Side-chain swaps in a minibinder against a halobacterial asparaginase

The starting design was a 91-residue minibinder that laid one face of its beta sheet across strands and loops of its target, an asparaginase from Halobacteria. Every structure described here, like every gain or loss in binding, was a computational estimate rather than a measurement.

Target sequence: MTDEYIHFVTTGGTIDKDYVTRRGTRNFTIDDPAVERILESIAPEPNFDYAVESVMKKDSLDTNADDRQKIREACREAPGKNVVVTHGSDTMVETAAELDCEKTIVLTGAAKPQRMTDSDAAFNVGMAVGAVQSLDDGVYVAMSGRVYERDEVEKREDGQFVRK

Starting binder sequence: MKPTKEFELEGDKVEVFINMNGDTPMFLDVQIFEGEEVYPAMFSLDKDPYEPSDDPHFEEVVELVLGKPEGLAYINELLAEFGAPPLEFDQ

Predicted complex (target, then binder):
């Protein structure tokens, strides 16, 4: 596996919220990985190989210890050394703490669904793609316009990710 | 997902979802049910009003809900409960 490969592990969260029609009724829910749409927007096309692995479709407040173990295993078993995890923002830092450091792993997400015109999703994923290809092995959080090592970051009550 | 609030407006059901990031209200999802049709739209709450050109039902929700004084009042009353600024739609 080359350094030009990125494995995307998706878990849900606001980034993946969309309207899903079932039996004539629309439901606003966590759906298919938004990261695929973001990556397809890279013009003319991405200069890296990638795969998207949907591990779960959960709000991060509903993520439990078994769920975090599944994310950990997906990251460990992923091809290559570069992993981007899309995750709900509320417990992203808790999930980061549970991951192995033997790869370069960058967690990111969004405060607004990818489908919104003013969403932060595409920016955050772009920051994570850049970071995962540039940083040493470790676990990082790419949110609020910065990339933090997992031990350096916390989420404030107002939703901003800041250095501890 | 259960709505934050639902109400009736001119015989049509309206479901409203307020989405938070921590304690910050981030966006509003408004869905109006006209018969068997549903018209959803999302609106930003953390910056200037959301004006999505690519939301397929934005104009319907504005026309049927937010462009009516009663509909706007219901939604702004709810926004105040969550500490969010009111939406302003003077069309």
């Amino acid at each position: 596996m080359t350094d030009e490969y990125i494995h995307f592990v998706t878990t849900g969260g606001t980034i993946d919220k969309d309207y899903v029609t079932r039996r004539g009724t629309r439901n606003f829910t966590i759906d298919d990985p938004a990261v695929e749409r973001i990556l397809e927007s890279i013009a003319p096309e991405p200069n890296f190989d990638y795969a998207v692995e949907s591990v779960m479709k959960k709000d991060s407040l509903d993520t439990n210890a078994d769920d975090r173990q599944k994310i950990r295993e997906a990251c460990r078993e992923a091809p290559g050394k570069n992993v981007v995890v899309t995750h709900g923002s509320d417990t992203m830092v808790e999930t980061a703490a549970e991951l192995d450091c033997e790869k370069t792993i960058v967690l990111t997400g969004a405060a607004k669904p990818q489908r919104m015109t003013d969403s932060d999703a595409a920016f955050n994923v772009g920051m994570a793609v850049g970071a995962v290809q540039s940083l040493d092995d470790g676990v990082y959080v790419a949110m609020s316009g910065r990339v933090y090592e997992r031990d350096e970051v916390e989420k404030r009550e107002d939703g901003q990710f800041v250095r501890k | 997902m259960k709505p934050t609030k639902e109400f009736e407006l001119e015989g049509d059901k309206v479901e409203v979802f307020i989405n938070m990031n921590g304690d910050t209200p981030m966006f509003l999802d408004v869905q109006i049910f006209e018969g068997e049709e549903v018209y959803p739209a999302m609106f930003s709450l953390d910056k200037d009003p959301y004006e999505p050109s690519d939301d397929p039902h934005f104009e319907e929700v504005v026309e049927l809900v937010l462009g009516k004084p009663e509909g706007l009042a219901y939604i702004n009353e709810l926004l105040a409960e969550f500490g969010a600024p009111p939406l302003e739609f003077d069309q």

At the center, binder Phe27 and Met42 shared a largely hydrophobic patch that included target Tyr19, Phe28, Pro113 and Met116, with binder Met26, Val38 and Pro40 alongside. Polar contacts ringed this core. Binder Asn19 hydrogen-bonded to target Lys17, binder Asp23 and Thr24 engaged the target loop at Glu157 and Asp158, and binder Ser44 and Asp46 met target Lys112. Each variant was made from the best design so far, the incumbent, and compared with it. Residues below belong to the binder unless marked as the target's.

1. A41P+M42Q changed neighbors on strand 4, where Ala41 grazed target Tyr19 and Met42 lay against target Tyr19, Phe28, Arg115 and Met116. Given these swaps, the model expected greatly diminished binding, and the starting design stayed. The variant could not be placed reliably on the target. Proline removes a backbone hydrogen-bond donor from the strand and glutamine brings a polar amide to a greasy patch, so either may have been responsible.

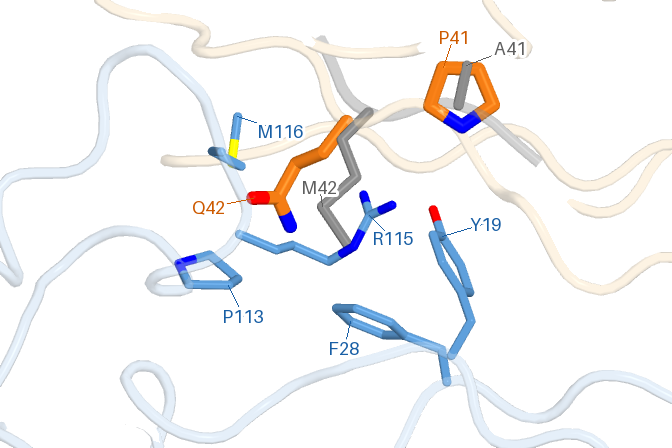
M42Q and A41P overlaid on the earlier pose, with old side chains in gray, new ones in orange and target Tyr19, Phe28, Pro113, Arg115 and Met116 in blue. Dashes in these pictures mark polar contacts in a single prediction; the text goes by what most predictions agree on, which may be fewer bonds.

2. F43I+P52E+L78A replaced Phe43 on strand 4, which brushed target Met116, Pro52 in a loop, which brushed target Thr117, and Leu78 in helix 2, which had no lasting target contact. This variant was predicted to bind far less tightly than the incumbent and was dropped. No dependable pose emerged. The faint original contacts did not explain the loss, though shrinking Phe43 and Leu78 may have loosened the binder's own fold.

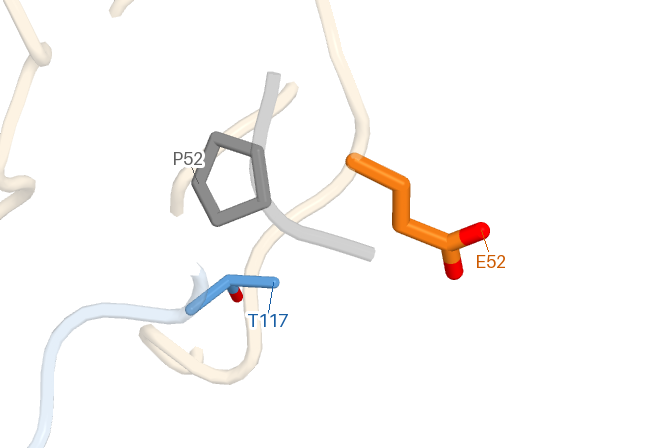
P52E overlaid on the earlier pose, beside target Thr117.

3. T4N+F17Y+D29V spanned strands 1, 2 and 3. Thr4 and Phe17 had no persistent target contact, while Asp29 touched and hydrogen-bonded to target Tyr19. The prediction marked the variant as affinity-enhancing, and it became the incumbent. Tyr17 now rested on target Phe28, Val29 met target Tyr19 and Phe28, and Asn4 stayed off the interface. The unchanged Met1 also settled against target Lys17, Phe28 and Thr29. Nonpolar packing probably suited these aromatic rings better than a carboxylate did, although no single swap could be credited.

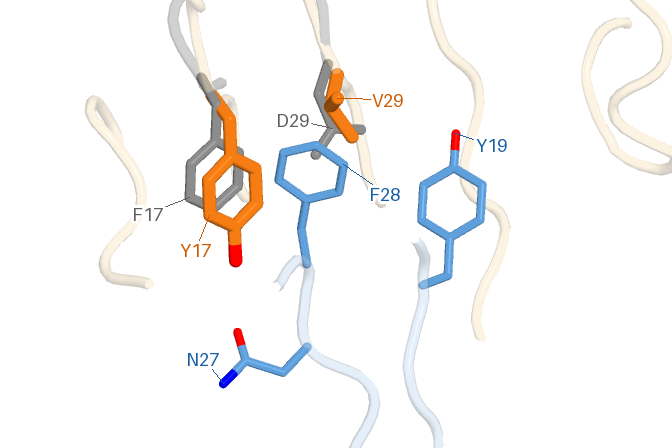
D29V and F17Y with target Tyr19, Asn27 and Phe28.

4. K13T+M42A+H57D altered Lys13 on strand 2 and His57 in a loop, both off the interface, along with Met42. The methionine contacted target Tyr19, Phe28, Pro113 and Met116 and shared a backbone hydrogen bond with that tyrosine. With these swaps, binding was expected to be much diminished, so the incumbent stood. The model found no convincing placement. The likeliest cause was that alanine's methyl group could not fill the space methionine had occupied.

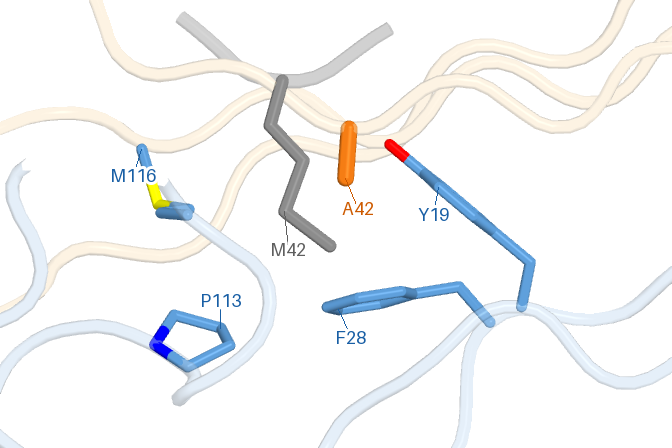
M42A overlaid on the earlier pose, among target Tyr19, Phe28, Pro113 and Met116.

5. V16L+P40I+H57D included one interface residue, Pro40 on strand 4, which sat against target Tyr19 and Arg26. Neither Val16 on strand 2 nor His57 held a target contact. The variant was computed to bind far less tightly and was set aside. Its position on the target was left uncertain. Proline's compact ring and restricted backbone may have suited this spot, though the accompanying swaps could also have contributed.

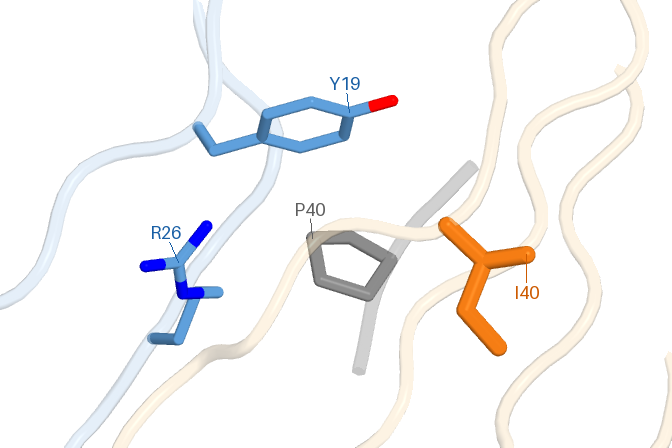
P40I overlaid on the earlier pose, with target Tyr19 and Arg26.

6. M1Y+A41Y put tyrosines in place of Met1, which lay on target Lys17, Phe28 and Thr29, and Ala41, which skimmed target Tyr19. The model classed the variant as affinity-lowering, and it was not kept. Tyr1 retained target Lys17 and Phe28 but lost target Thr29, while Tyr41 still hardly reached target Tyr19. The added bulk bought no new contact, and a flexible methionine may have followed the surface better than a rigid ring.

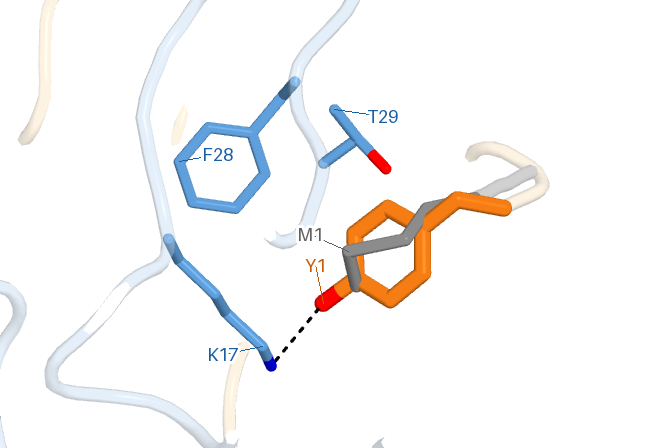
M1Y with target Lys17, Phe28 and Thr29.

7. N19H+P40I replaced Asn19 on strand 2, a hydrogen-bond partner of target Lys17, and Pro40, which leaned on target Tyr19 and Arg26. Given this pair, the model expected sharply diminished binding, leaving the incumbent in place. No trustworthy complex was obtained. Histidine is larger than asparagine and may not have offered the lysine an acceptor in the same place, but the loss of proline could equally have accounted for the result.

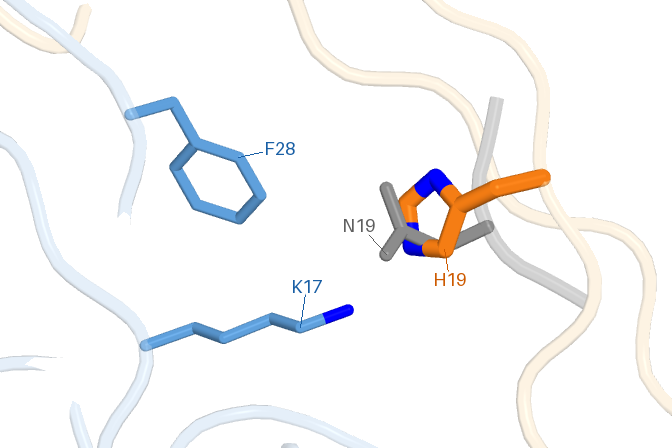
N19H overlaid on the earlier pose, near target Lys17 and Phe28.

8. N19H+P40S addressed the same contacts, Asn19 with target Lys17 and Pro40 with target Tyr19 and Arg26, using a small, polar serine at position 40. The variant was predicted to bind far less tightly than the incumbent and was discarded. It too lacked a reliable pose. Isoleucine's bulk alone therefore seemed an insufficient explanation, which pointed to the histidine, the missing proline or both.

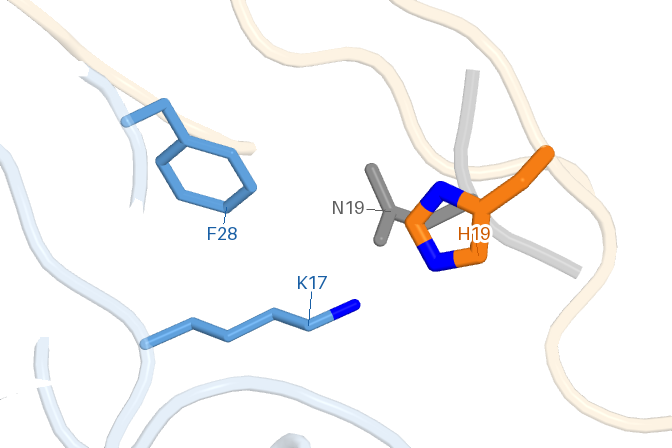
N19H from this variant on the earlier pose, with target Lys17 and Phe28.

9. E34D+V62K changed Glu34 on strand 3 and Val62 in helix 1, neither of which kept in touch with the target. The prediction marked this variant as affinity-enhancing, and it became the incumbent, retaining the swaps of variant 3. Asp34 and Lys62 also stayed off the interface, so direct contacts did not explain the gain. An effect on the binder's fold or overall charge was possible.

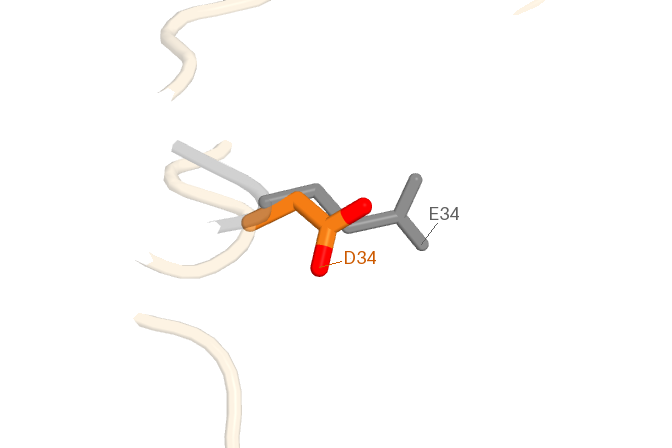
E34D, with no target residue near enough to be drawn.

10. M42A+F43I changed adjacent residues on strand 4. Met42 nestled among target Tyr19, Phe28, Pro113, Arg115 and Met116, with a backbone hydrogen bond to the tyrosine, while Phe43 only grazed target Met116. With both swaps, the expected binding was greatly diminished, and the incumbent remained. Ala42 kept only target Met116, which Ile43 touched lightly, and Met1 lost its hold on target Lys17, Phe28 and Thr29. This suggested that the long Met42 side chain tied the patch together, though F43I may have added to the loss.

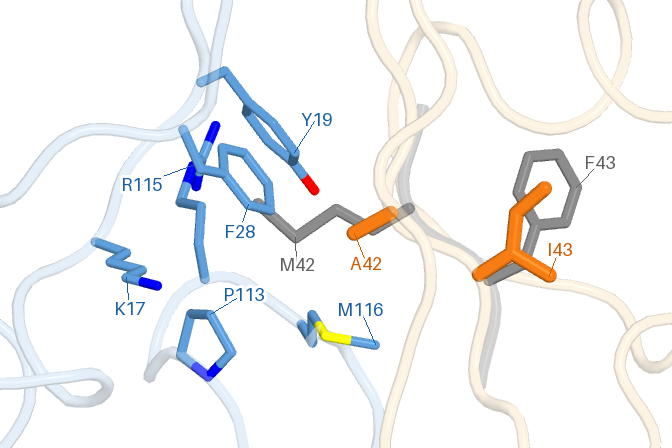
M42A and F43I with target Lys17, Tyr19, Phe28, Pro113, Arg115 and Met116.

11. P40I+M42A replaced two partners of target Tyr19: Pro40, which also met target Arg26, and Met42, which spanned the central patch. The variant was modelled as binding far less tightly and was not carried forward. The binder shifted on the target. Ile40 touched target Tyr19 but not target Arg26, Ala42 scarcely reached the tyrosine, and Asp54 lost a backbone hydrogen bond to target Thr117. The original pair probably helped to fix how the sheet was seated.

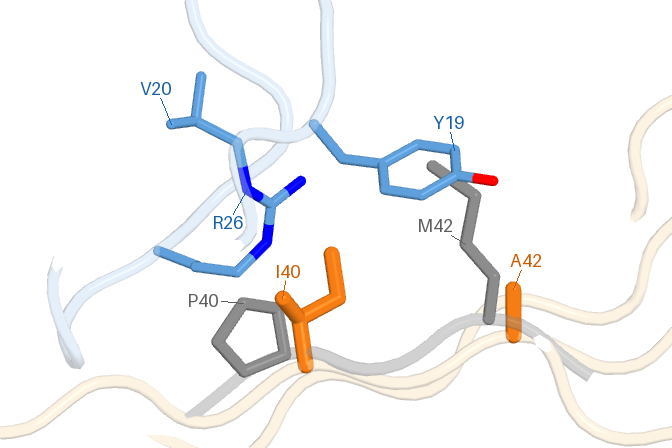
M42A and P40I with target Tyr19, Val20 and Arg26, the old binder overlaid on the new pose.

12. N19H+P40I applied the swaps of variant 7 to the newer incumbent, in which Asn19 still bonded to target Lys17 and Pro40 still met target Tyr19 and Arg26. The model classed it as strongly affinity-lowering, and the incumbent held. Again no bound arrangement could be trusted. Whatever E34D+V62K contributed, it apparently could not compensate for this pair.

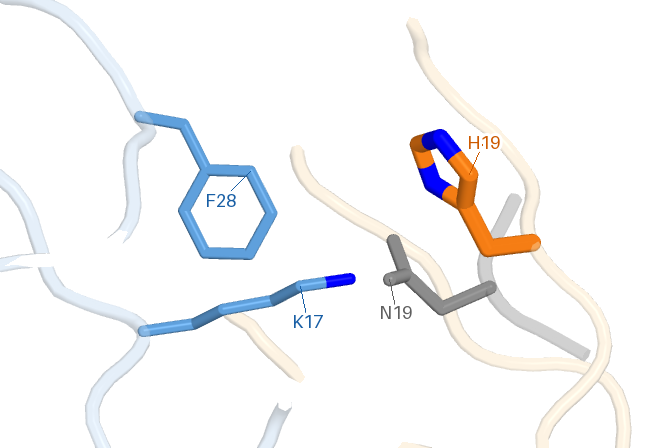
N19H superimposed on the earlier pose, beside target Lys17 and Phe28.

13. S44Y+K47Q+D55E changed strand 4 and the loop after it. Ser44 hydrogen-bonded to target Lys112 and Asp118, Lys47 sat near the like-charged target Lys112, and Asp55 hydrogen-bonded to target Tyr19. Given these swaps, the model expected much diminished binding, and none was kept. Tyr44 lay on target Met116 and Asp118 without serine's hydrogen bonds, Gln47 brushed target Asp118, and Glu55 formed a salt bridge with target Arg115. Meanwhile Met26 left target Ala111, Phe27 left target Lys112, and Met42 lost its backbone bond to target Tyr19. The bulky Tyr44 may have propped the surfaces apart.

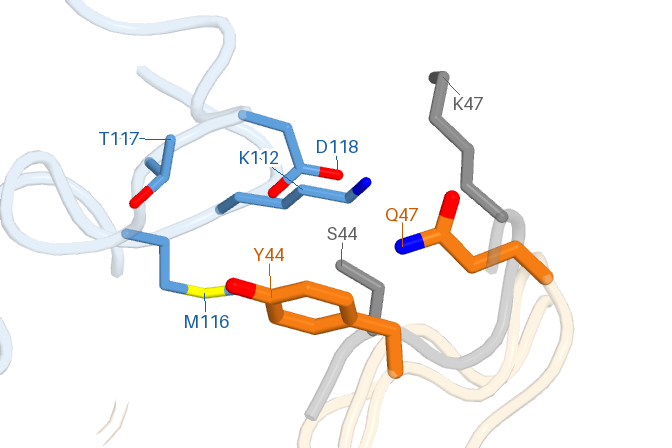
S44Y and K47Q with target Lys112, Met116, Thr117 and Asp118.

14. A41H+F43I replaced the residues flanking Met42, which made glancing contact with target Tyr19 and Met116, respectively. The variant was predicted to bind far less tightly than the incumbent and was dropped. His41 and Ile43 kept those faint contacts, but Asp54 lost its backbone hydrogen bond to target Thr117. That small change hardly explained so large a fall. Because side chains alternate along a strand, these two probably faced away from the main interface and influenced the binder's own packing.

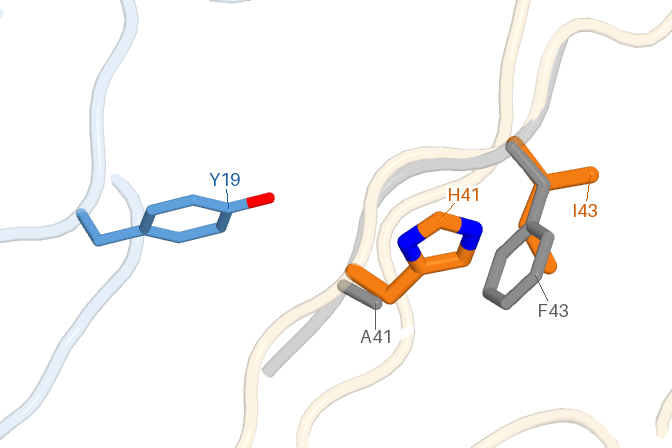
A41H and F43I with target Tyr19.

15. D23K+S44Y+S53N altered Asp23, a loop residue paired backbone to backbone with the like-charged target Glu157. It also replaced Ser44, which bridged target Lys112 and Asp118, and Ser53, a loop residue skimming target Thr117. The prediction marked the variant as strongly affinity-lowering, so the incumbent stayed. Lys23 kept the backbone bond and added a salt bridge to target Glu157, and Lys47 gained one to target Asp118. Tyr44 lay against target Met116 and Asp118, hydrogen-bonding to the latter, while Asn53 made no lasting contact. However, Met26, Phe27 and Pro40 parted from target Ala111, Lys112 and Arg26, respectively. As in variant 13, tyrosine may have cost more in close fit than new charge pairs could repay.

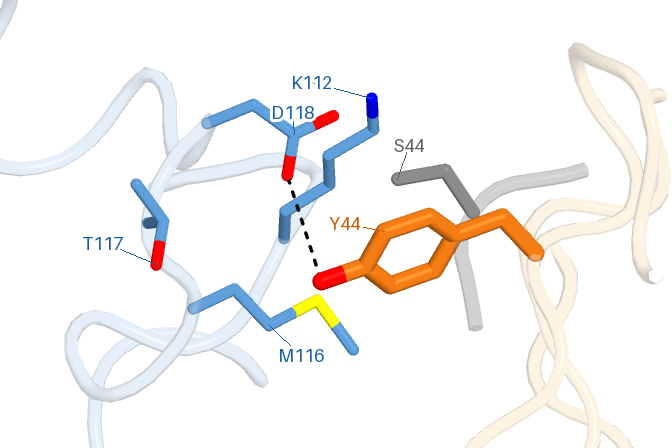
S44Y with target Lys112, Met116, Thr117 and Asp118.

16. N21K+F27L+K47P replaced Asn21 on strand 2, which touched target Ala111 and Gly159 and hydrogen-bonded to target Lys155. It also changed Phe27 on strand 3, set among target Thr14, Phe28, Lys112, Pro113 and Met116, and Lys47, near target Lys112. With these swaps, binding was expected to be greatly diminished, and the incumbent was retained. The model could not settle on a pose. Lys21 may have repelled target Lys155, leucine may have underfilled the aromatic ring's space, or proline may have bent the loop.

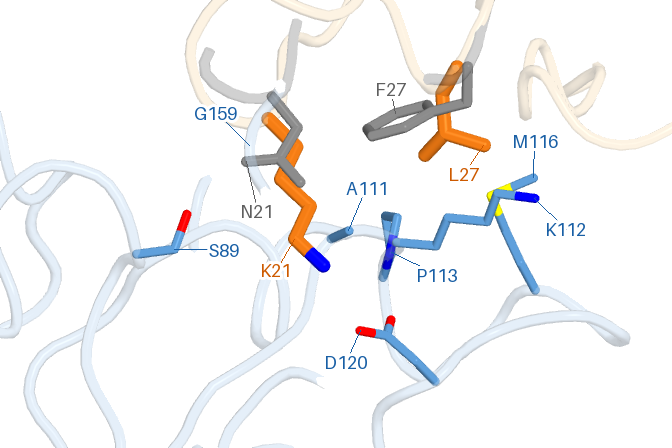
F27L and N21K overlaid on the earlier pose, with target Ser89, Ala111, Lys112, Pro113, Met116, Asp120 and Gly159.

The best design overall was variant 9, carrying T4N+F17Y+D29V+E34D+V62K. It was predicted to bind far better than the starting design, and its interface was modelled with confidence.

Final binder sequence: MKPNKEFELEGDKVEVYINMNGDTPMFLVVQIFDGEEVYPAMFSLDKDPYEPSDDPHFEEVKELVLGKPEGLAYINELLAEFGAPPLEFDQ

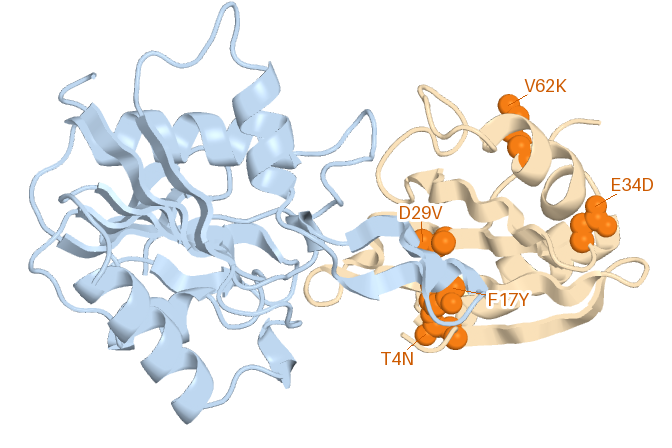
The whole final complex, with the target in pale blue, the binder in pale orange and side chains that differ from the start as orange spheres.

Because swaps always came in groups, the preferences of individual positions remained inferences. The predictions favored a sheet that covered target Tyr19, Phe28, Pro113 and Met116 with closely fitting, largely nonpolar side chains: a long, flexible Met42, an aromatic Phe27 and a compact Pro40. They also favored extending that cover around target Phe28 with Tyr17, Val29 and Met1. At the rim, they favored keeping small hydrogen-bonding residues, with Asn19 facing target Lys17, Asn21 facing target Lys155, and Ser44 between target Lys112 and Asp118.

The predictions went against variants that made position 42 short or polar, replaced Pro40, put a bulky ring at position 44, or disturbed Ala41 and Phe43 despite their slight contacts. Above all, they favored preserving the snug central packing over gaining salt bridges at its edge.